Substitutions in a helical minibinder against an AAA family ATPase

The binder covers a surface of strands and adjoining loops on an AAA family ATPase, where aromatic and aliphatic side chains lie among charged ones. It has 93 residues and meets this surface with two helices. All structures and binding outcomes here are computed rather than measured.

Target sequence: MIIEEVSPGQKALYELATNANGEPELTISVNDQSITVNLAEKEQDVEVLVDISLGEGGTLIEGIGKWYVATIIIPPRTYHMVDTGQVNENGEPIMVPEADHVNPDNIKLCLWGLPEATVPTEGGSL

Starting binder: NSNRRSSRRAARAARRLFRRLQRERAQAVIAELRRQIREVYQKSEEVQTAYLEAGGGADTEALLALLDNLADELIRLKRELKHYEAIDKELAQ

Predicted structure:
Amino acid sequence: MIIEEVSPGQKALYELATNANGEPELTISVNDQSITVNLAEKEQDVEVLVDISLGEGGTLIEGIGKWYVATIIIPPRTYHMVDTGQVNENGEPIMVPEADHVNPDNIKLCLWGLPEATVPTEGGSL
Amino acid sequence: NSNRRSSRRAARAARRLFRRLQRERAQAVIAELRRQIREVYQKSEEVQTAYLEAGGGADTEALLALLDNLADELIRLKRELKHYEAIDKELAQ
Repeated sequence: MIIEEVSPGQKALYELATNANGEPELTISVNDQSITVNLAEKEQDVEVLVDISLGEGGTLIEGIGKWYVATIIIPPRTYHMVDTGQVNENGEPIMVPEADHVNPDNIKLCLWGLPEATVPTEGGSL
Repeated sequence: NSNRRSSRRAARAARRLFRRLQRERAQAVIAELRRQIREVYQKSEEVQTAYLEAGGGADTEALLALLDNLADELIRLKRELKHYEAIDKELAQ
């Protein structure tokens, strides 16, 4: 995963994990709040930007809010060709496209500086 | 009749050209929307940075108002982008 810090200050905590289906999940945490994003479910044939923000009352939300916390940039889905084991009318192998598994190494996480009153849960002090 | 076959061939070619031009137009709009979206993120970064560097005690109401306006603009741009991405996908079929 490509990490970019886009403004000064303390950042949200993040954790990349694999779920029971083998899919990468990214958890963004601010204080005692967290949001988990399934990166495979978000992936499309176009670039996808997933925003994590602080909304009303400092609530952590997935979406555009009053203060950006994180922006997840997911590149377009890629495909590879798979031999079906069958041949067409001309004796040529029949090939079909299959989506590649999402690769977290190609996903960019932009981390924004948190407001002064917001502190990560471990080791942080204001 | 050779005139009818010529006319049908010309009509099919015109439809293919028109569809290709429509798709190129949609893709140009998508590229411009993505550029504008990057500009909004860049401006938001500058405003959030200015807010944080103000030391927490300065009058920063104008900076927060700018962030709200930029968020509204981003919502509008992402809605437009989604609309043109749907058009491009339909034209690709």

Each mutant is compared with the working design, the best so far, and substitutions always refer to the binder.

1. Thr49Arg, in helix 1, reduces predicted binding. Arginine keeps threonine's contact with target Pro8 and adds a hydrogen bond to the backbone of target Val6. The new bond may not repay the cost of confining a long, charged side chain beside this loop.

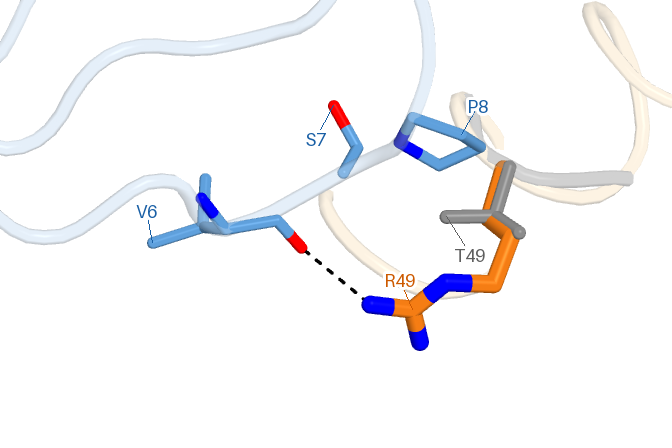
Thr49Arg beside target Val6, Ser7 and Pro8, with the old side chain gray, the new one orange and target residues blue. In every panel, a dashed line is a polar contact in that particular model; the text goes by what most predictions agree on, which may be fewer bonds.

2. With Leu52Ile, in helix 1, predicted binding is unchanged. Both isomers rest against target Pro8, Trp67 and Gly113, suggesting that this hydrophobic spot accepts either shape. Leucine stays.

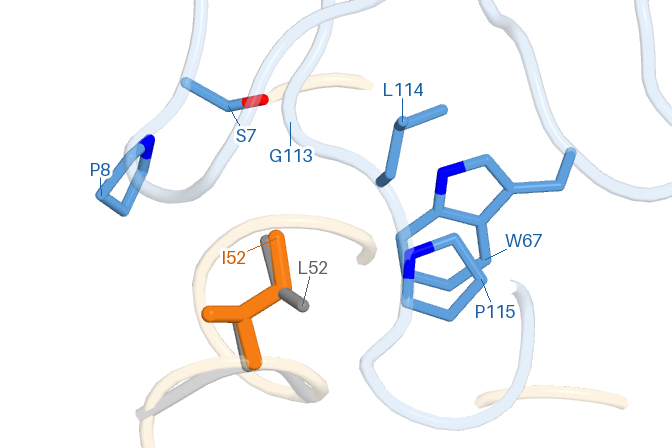
Leu52Ile with target Pro8, Trp67, Gly113 and neighbouring residues.

3. Tyr41Asp, in helix 1, greatly reduces predicted binding, and the mutant cannot be placed reliably on the target. Tyrosine lies against target Leu49, Asp51, Tyr68, Thr71 and Trp112 and hydrogen-bonds to Asp51. Aspartate probably leaves this largely nonpolar site unfilled while bringing like charges together.

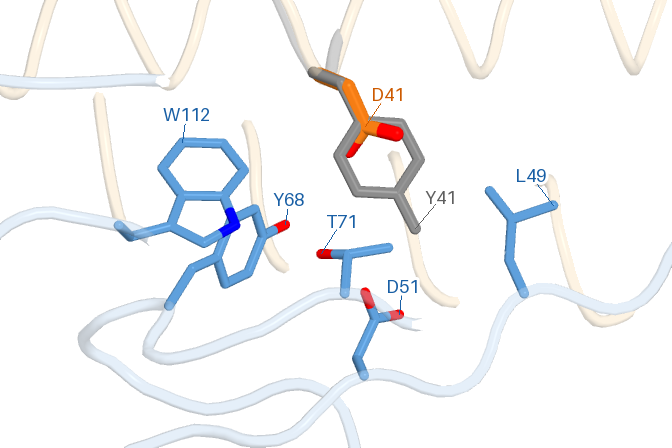
Tyr41Asp laid onto the earlier pose, with target Leu49, Asp51, Tyr68, Thr71 and Trp112.

4. Predicted binding is improved by Glu45Ala, in helix 1. Glutamate touches target Val6 and Trp112, whereas alanine keeps only Val6, and binder Lys78 gains contact with target Leu49. Removing a charge from nonpolar surroundings may help, as may alanine's preference for helices. This mutant becomes the working design.

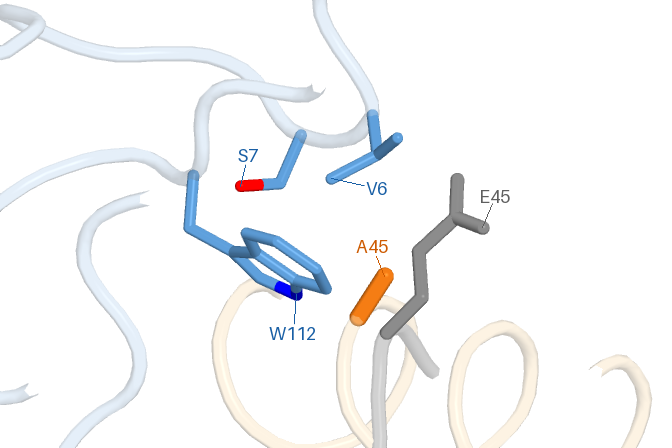
Glu45Ala near target Val6, Ser7 and Trp112.

5. Tyr41Trp greatly reduces predicted binding. Tryptophan retains target Tyr68, Thr71 and Trp112, reaches Cys110 and hydrogen-bonds to Thr71, but gives up Leu49 and the bond to Asp51. Binder Arg34 also loses its salt bridge and backbone hydrogen bond with target Glu47. Aromatic bulk alone seems insufficient here, with tyrosine's shape and hydroxyl fitting better.

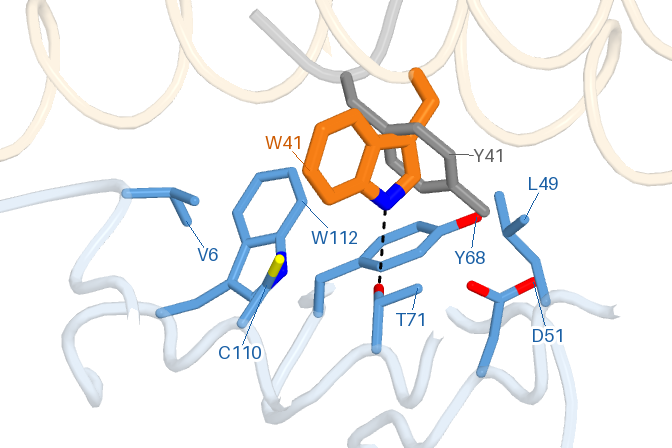
Tyr41Trp among target Leu49, Asp51, Tyr68, Thr71, Cys110 and Trp112.

6. With Tyr51Asp, in helix 1, predicted binding is reduced. Aspartate still touches target Trp67, but a small carboxylate is probably a poorer partner for the indole than an aromatic ring. Binder Tyr41, Ser44 and Leu52 also lose some contact.

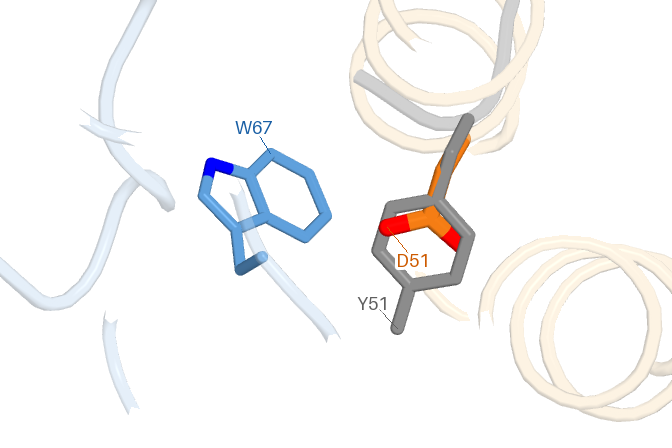
Tyr51Asp beside target Trp67.

7. Arg34Gln, in helix 1, brings a large reduction in predicted binding. Arginine forms a salt bridge with target Glu47 and a hydrogen bond to its backbone, while the shorter, neutral glutamine makes no lasting contact. The charge pair appears to secure this end of the interface.

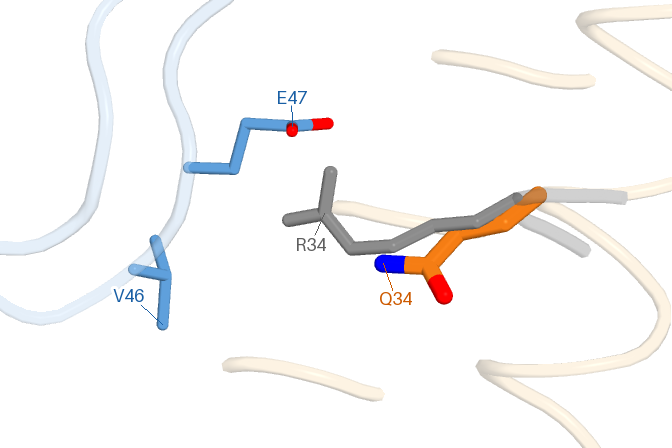
Arg34Gln near target Val46 and Glu47.

8. Predicted binding is greatly reduced by Glu85Ala, in helix 2. Both side chains touch target Val46, although in the mutant binder Leu52 loses target Gly113 and binder Lys78 loses target Leu49. These modest shifts do not readily explain so large an effect.

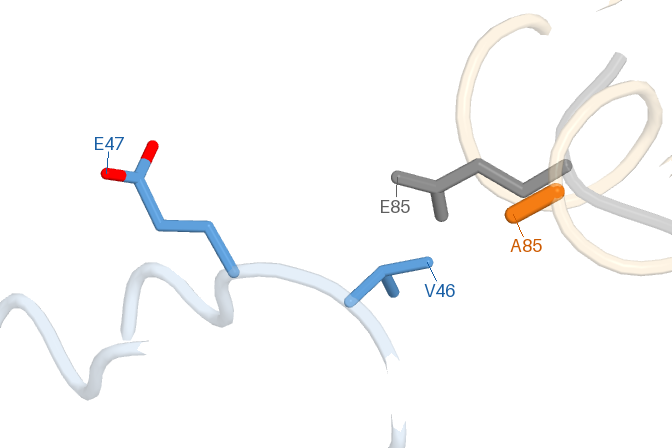
Glu85Ala near target Val46 and Glu47.

9. Ser44Ile/Ile75Arg improves predicted binding. In helix 1, isoleucine offers target Tyr68 more nonpolar surface than serine does. In helix 2, arginine preserves the contact with target Ile64 and adds a hydrogen bond to its backbone. Either or both could account for the gain, and the pair is carried forward.

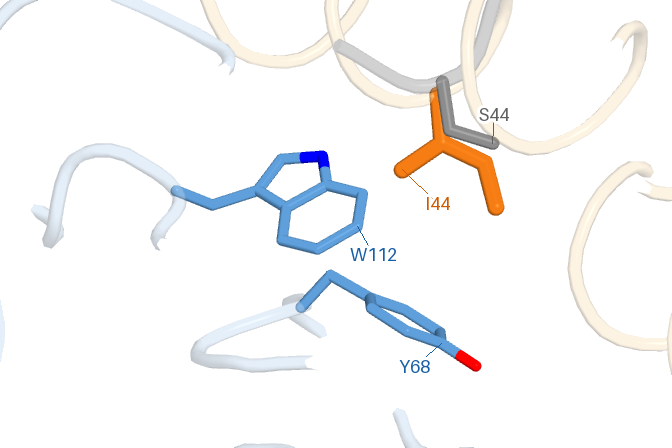
Ser44Ile beside target Tyr68 and Trp112.

10. With Ala45Gly/Gln48Ala, both in helix 1, predicted binding is greatly reduced and no dependable bound arrangement emerges. Ala45 only grazes target Val6, Ser7 and Trp112, whereas Gln48 lies against target Trp67 and Tyr68 and hydrogen-bonds to the latter's backbone. Alanine cannot supply that bond, and glycine may weaken the helix, but the two effects cannot be separated.

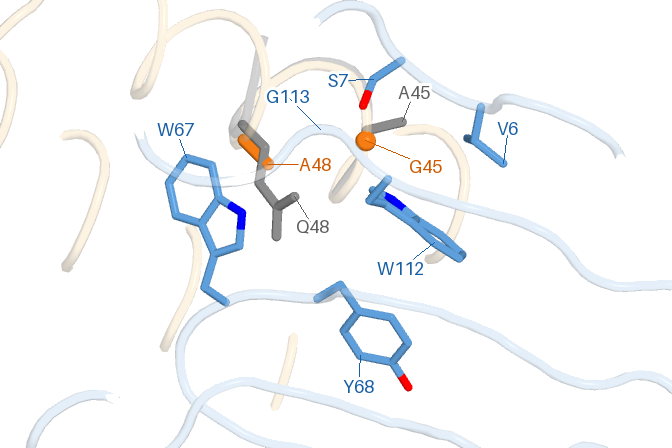
Ala45Gly/Gln48Ala laid onto the earlier pose, with target Val6, Trp67, Tyr68 and Trp112.

11. Ala13Arg leaves predicted binding unchanged. Neither side chain engages the target from this early part of helix 1, so the added charge presumably faces solvent. It is not retained.

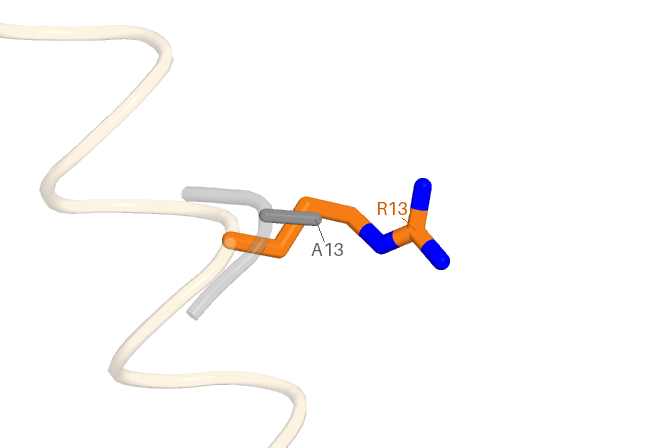
Ala13Arg, with the old binder laid onto the new pose and no target residue close enough to draw.

12. Arg75Ile/Lys78Tyr, both in helix 2, reduces predicted binding. Restoring isoleucine keeps the contact with target Ile64 but removes the backbone hydrogen bond. Lys78 touches target Leu49 and forms a salt bridge with target Asp51, whereas tyrosine meets Ile64 instead. Salt bridges from binder Arg34 to target Glu47 and binder Asp68 to target Lys66 also disappear. Lost polar pairing is a plausible cause, though neither substitution is tested alone.

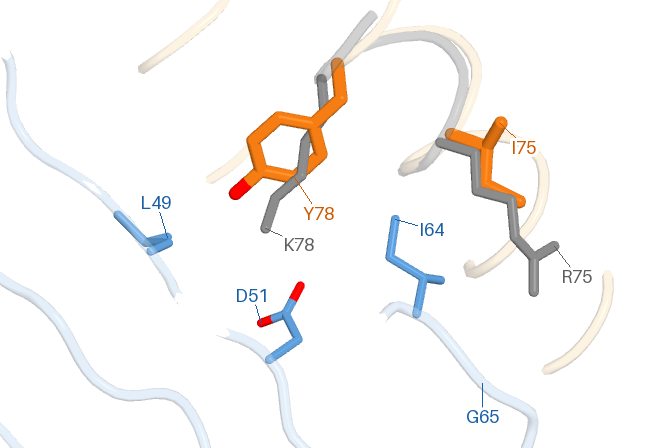
Arg75Ile/Lys78Tyr with target Leu49, Asp51, Ile64 and Gly65.

13. Predicted binding is unchanged by Asn3Pro. Neither residue contacts the target, and proline is probably tolerated because it falls at the very start of helix 1. Asparagine stays.

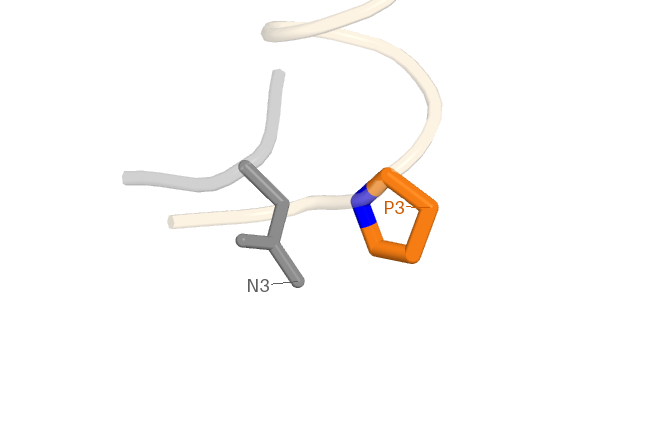
Asn3Pro, with the old binder laid onto the new pose and no target residue within drawing range.

14. Leu74Met, in helix 2, improves predicted binding. Leucine touches target Ile64 and Tyr68, while methionine keeps only Ile64, and binder Ile44 now reaches target Trp112. The flexible, unbranched side chain may let neighbouring hydrophobic groups settle more closely. Methionine enters the working design.

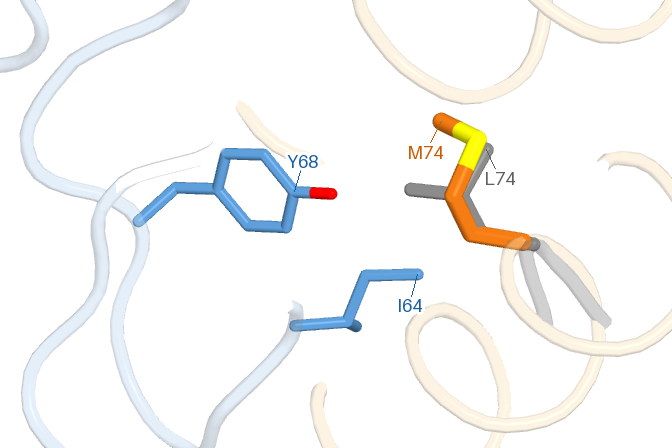
Leu74Met beside target Ile64 and Tyr68.

15. With Ala86Gly, late in helix 2, predicted binding is unchanged. Neither residue engages the target, and binder Tyr41 regains contact with target Asp51 to no evident benefit. Alanine is kept.

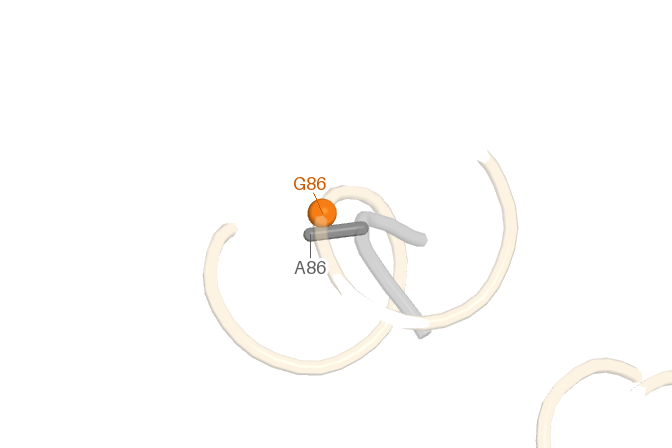
Ala86Gly, with no target residue near enough to draw.

16. Ala28Pro/Arg38Tyr, both in helix 1, leaves predicted binding unchanged. Position 28 makes no target contact in either form. Unlike arginine, Tyr38 hydrogen-bonds to target Glu47 and touches target Ile73. These contacts may add little, or proline may offset them by disturbing the helix. Neither substitution is adopted.

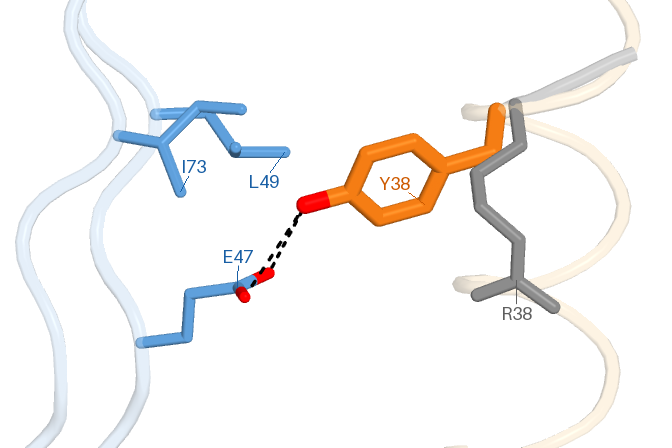
Arg38Tyr with target Glu47, Leu49 and Ile73.

17. Leu67Trp, in helix 2, reduces predicted binding. Leucine touches only target Trp67, while tryptophan spreads across target Gly65, Lys66, Trp67 and Tyr68. However, binder Ile44 loses target Trp112 and binder Lys78 loses target Leu49, suggesting that the bulky ring disturbs the fit elsewhere.

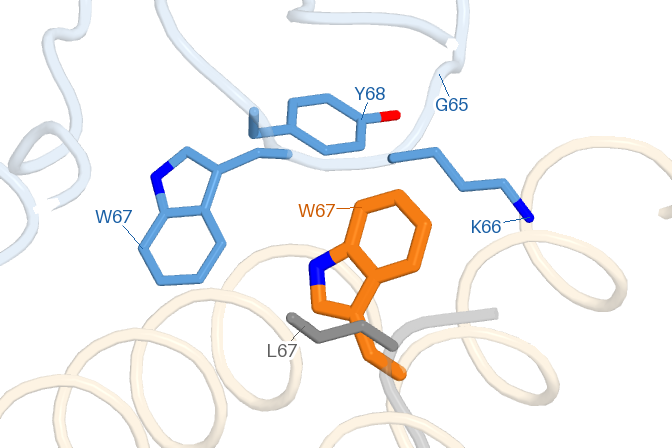
Leu67Trp against target Gly65, Lys66, Trp67 and Tyr68.

The best design overall is mutant 14, which carries Ser44Ile/Glu45Ala/Leu74Met/Ile75Arg. Its predicted binding is greatly improved over the start, and its interface is modelled with confidence.

Final binder: NSNRRSSRRAARAARRLFRRLQRERAQAVIAELRRQIREVYQKIAEVQTAYLEAGGGADTEALLALLDNLADEMRRLKRELKHYEAIDKELAQ

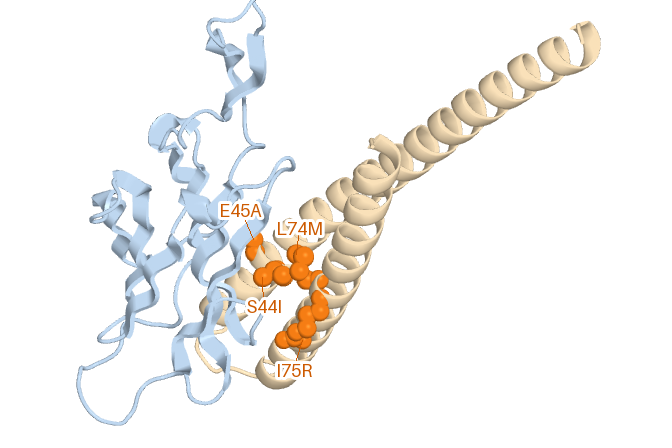
The final complex, with the target pale blue, the binder pale orange and side chains that differ from the start as orange spheres.

Against this target, the predictions favor close coverage of the aromatic patch formed by its Trp67, Tyr68 and Trp112. On the binder, this means tyrosine at 41, with its hydrogen bond to target Asp51, and Tyr51, Leu67 and leucine or isoleucine at 52 around target Trp67. Alanine suits binder position 45, threonine 49 and methionine 74. Ile44 and Arg75 are favored as a pair.

The predictions also favor polar anchors around that patch, chiefly binder Arg34 against target Glu47. Binder Glu85 is worth keeping, although its role is unclear. So are Gln48, bonded to the backbone of target Tyr68, and Lys78, paired with target Asp51, though each is tested only alongside another substitution.

The binder features to avoid are acidic side chains at 41, 45 and 51, arginine at 49, and tryptophan at 41 or 67. Substitutions away from the interface bring no predicted gain, and added contacts are no guarantee of one, especially when they displace existing interactions.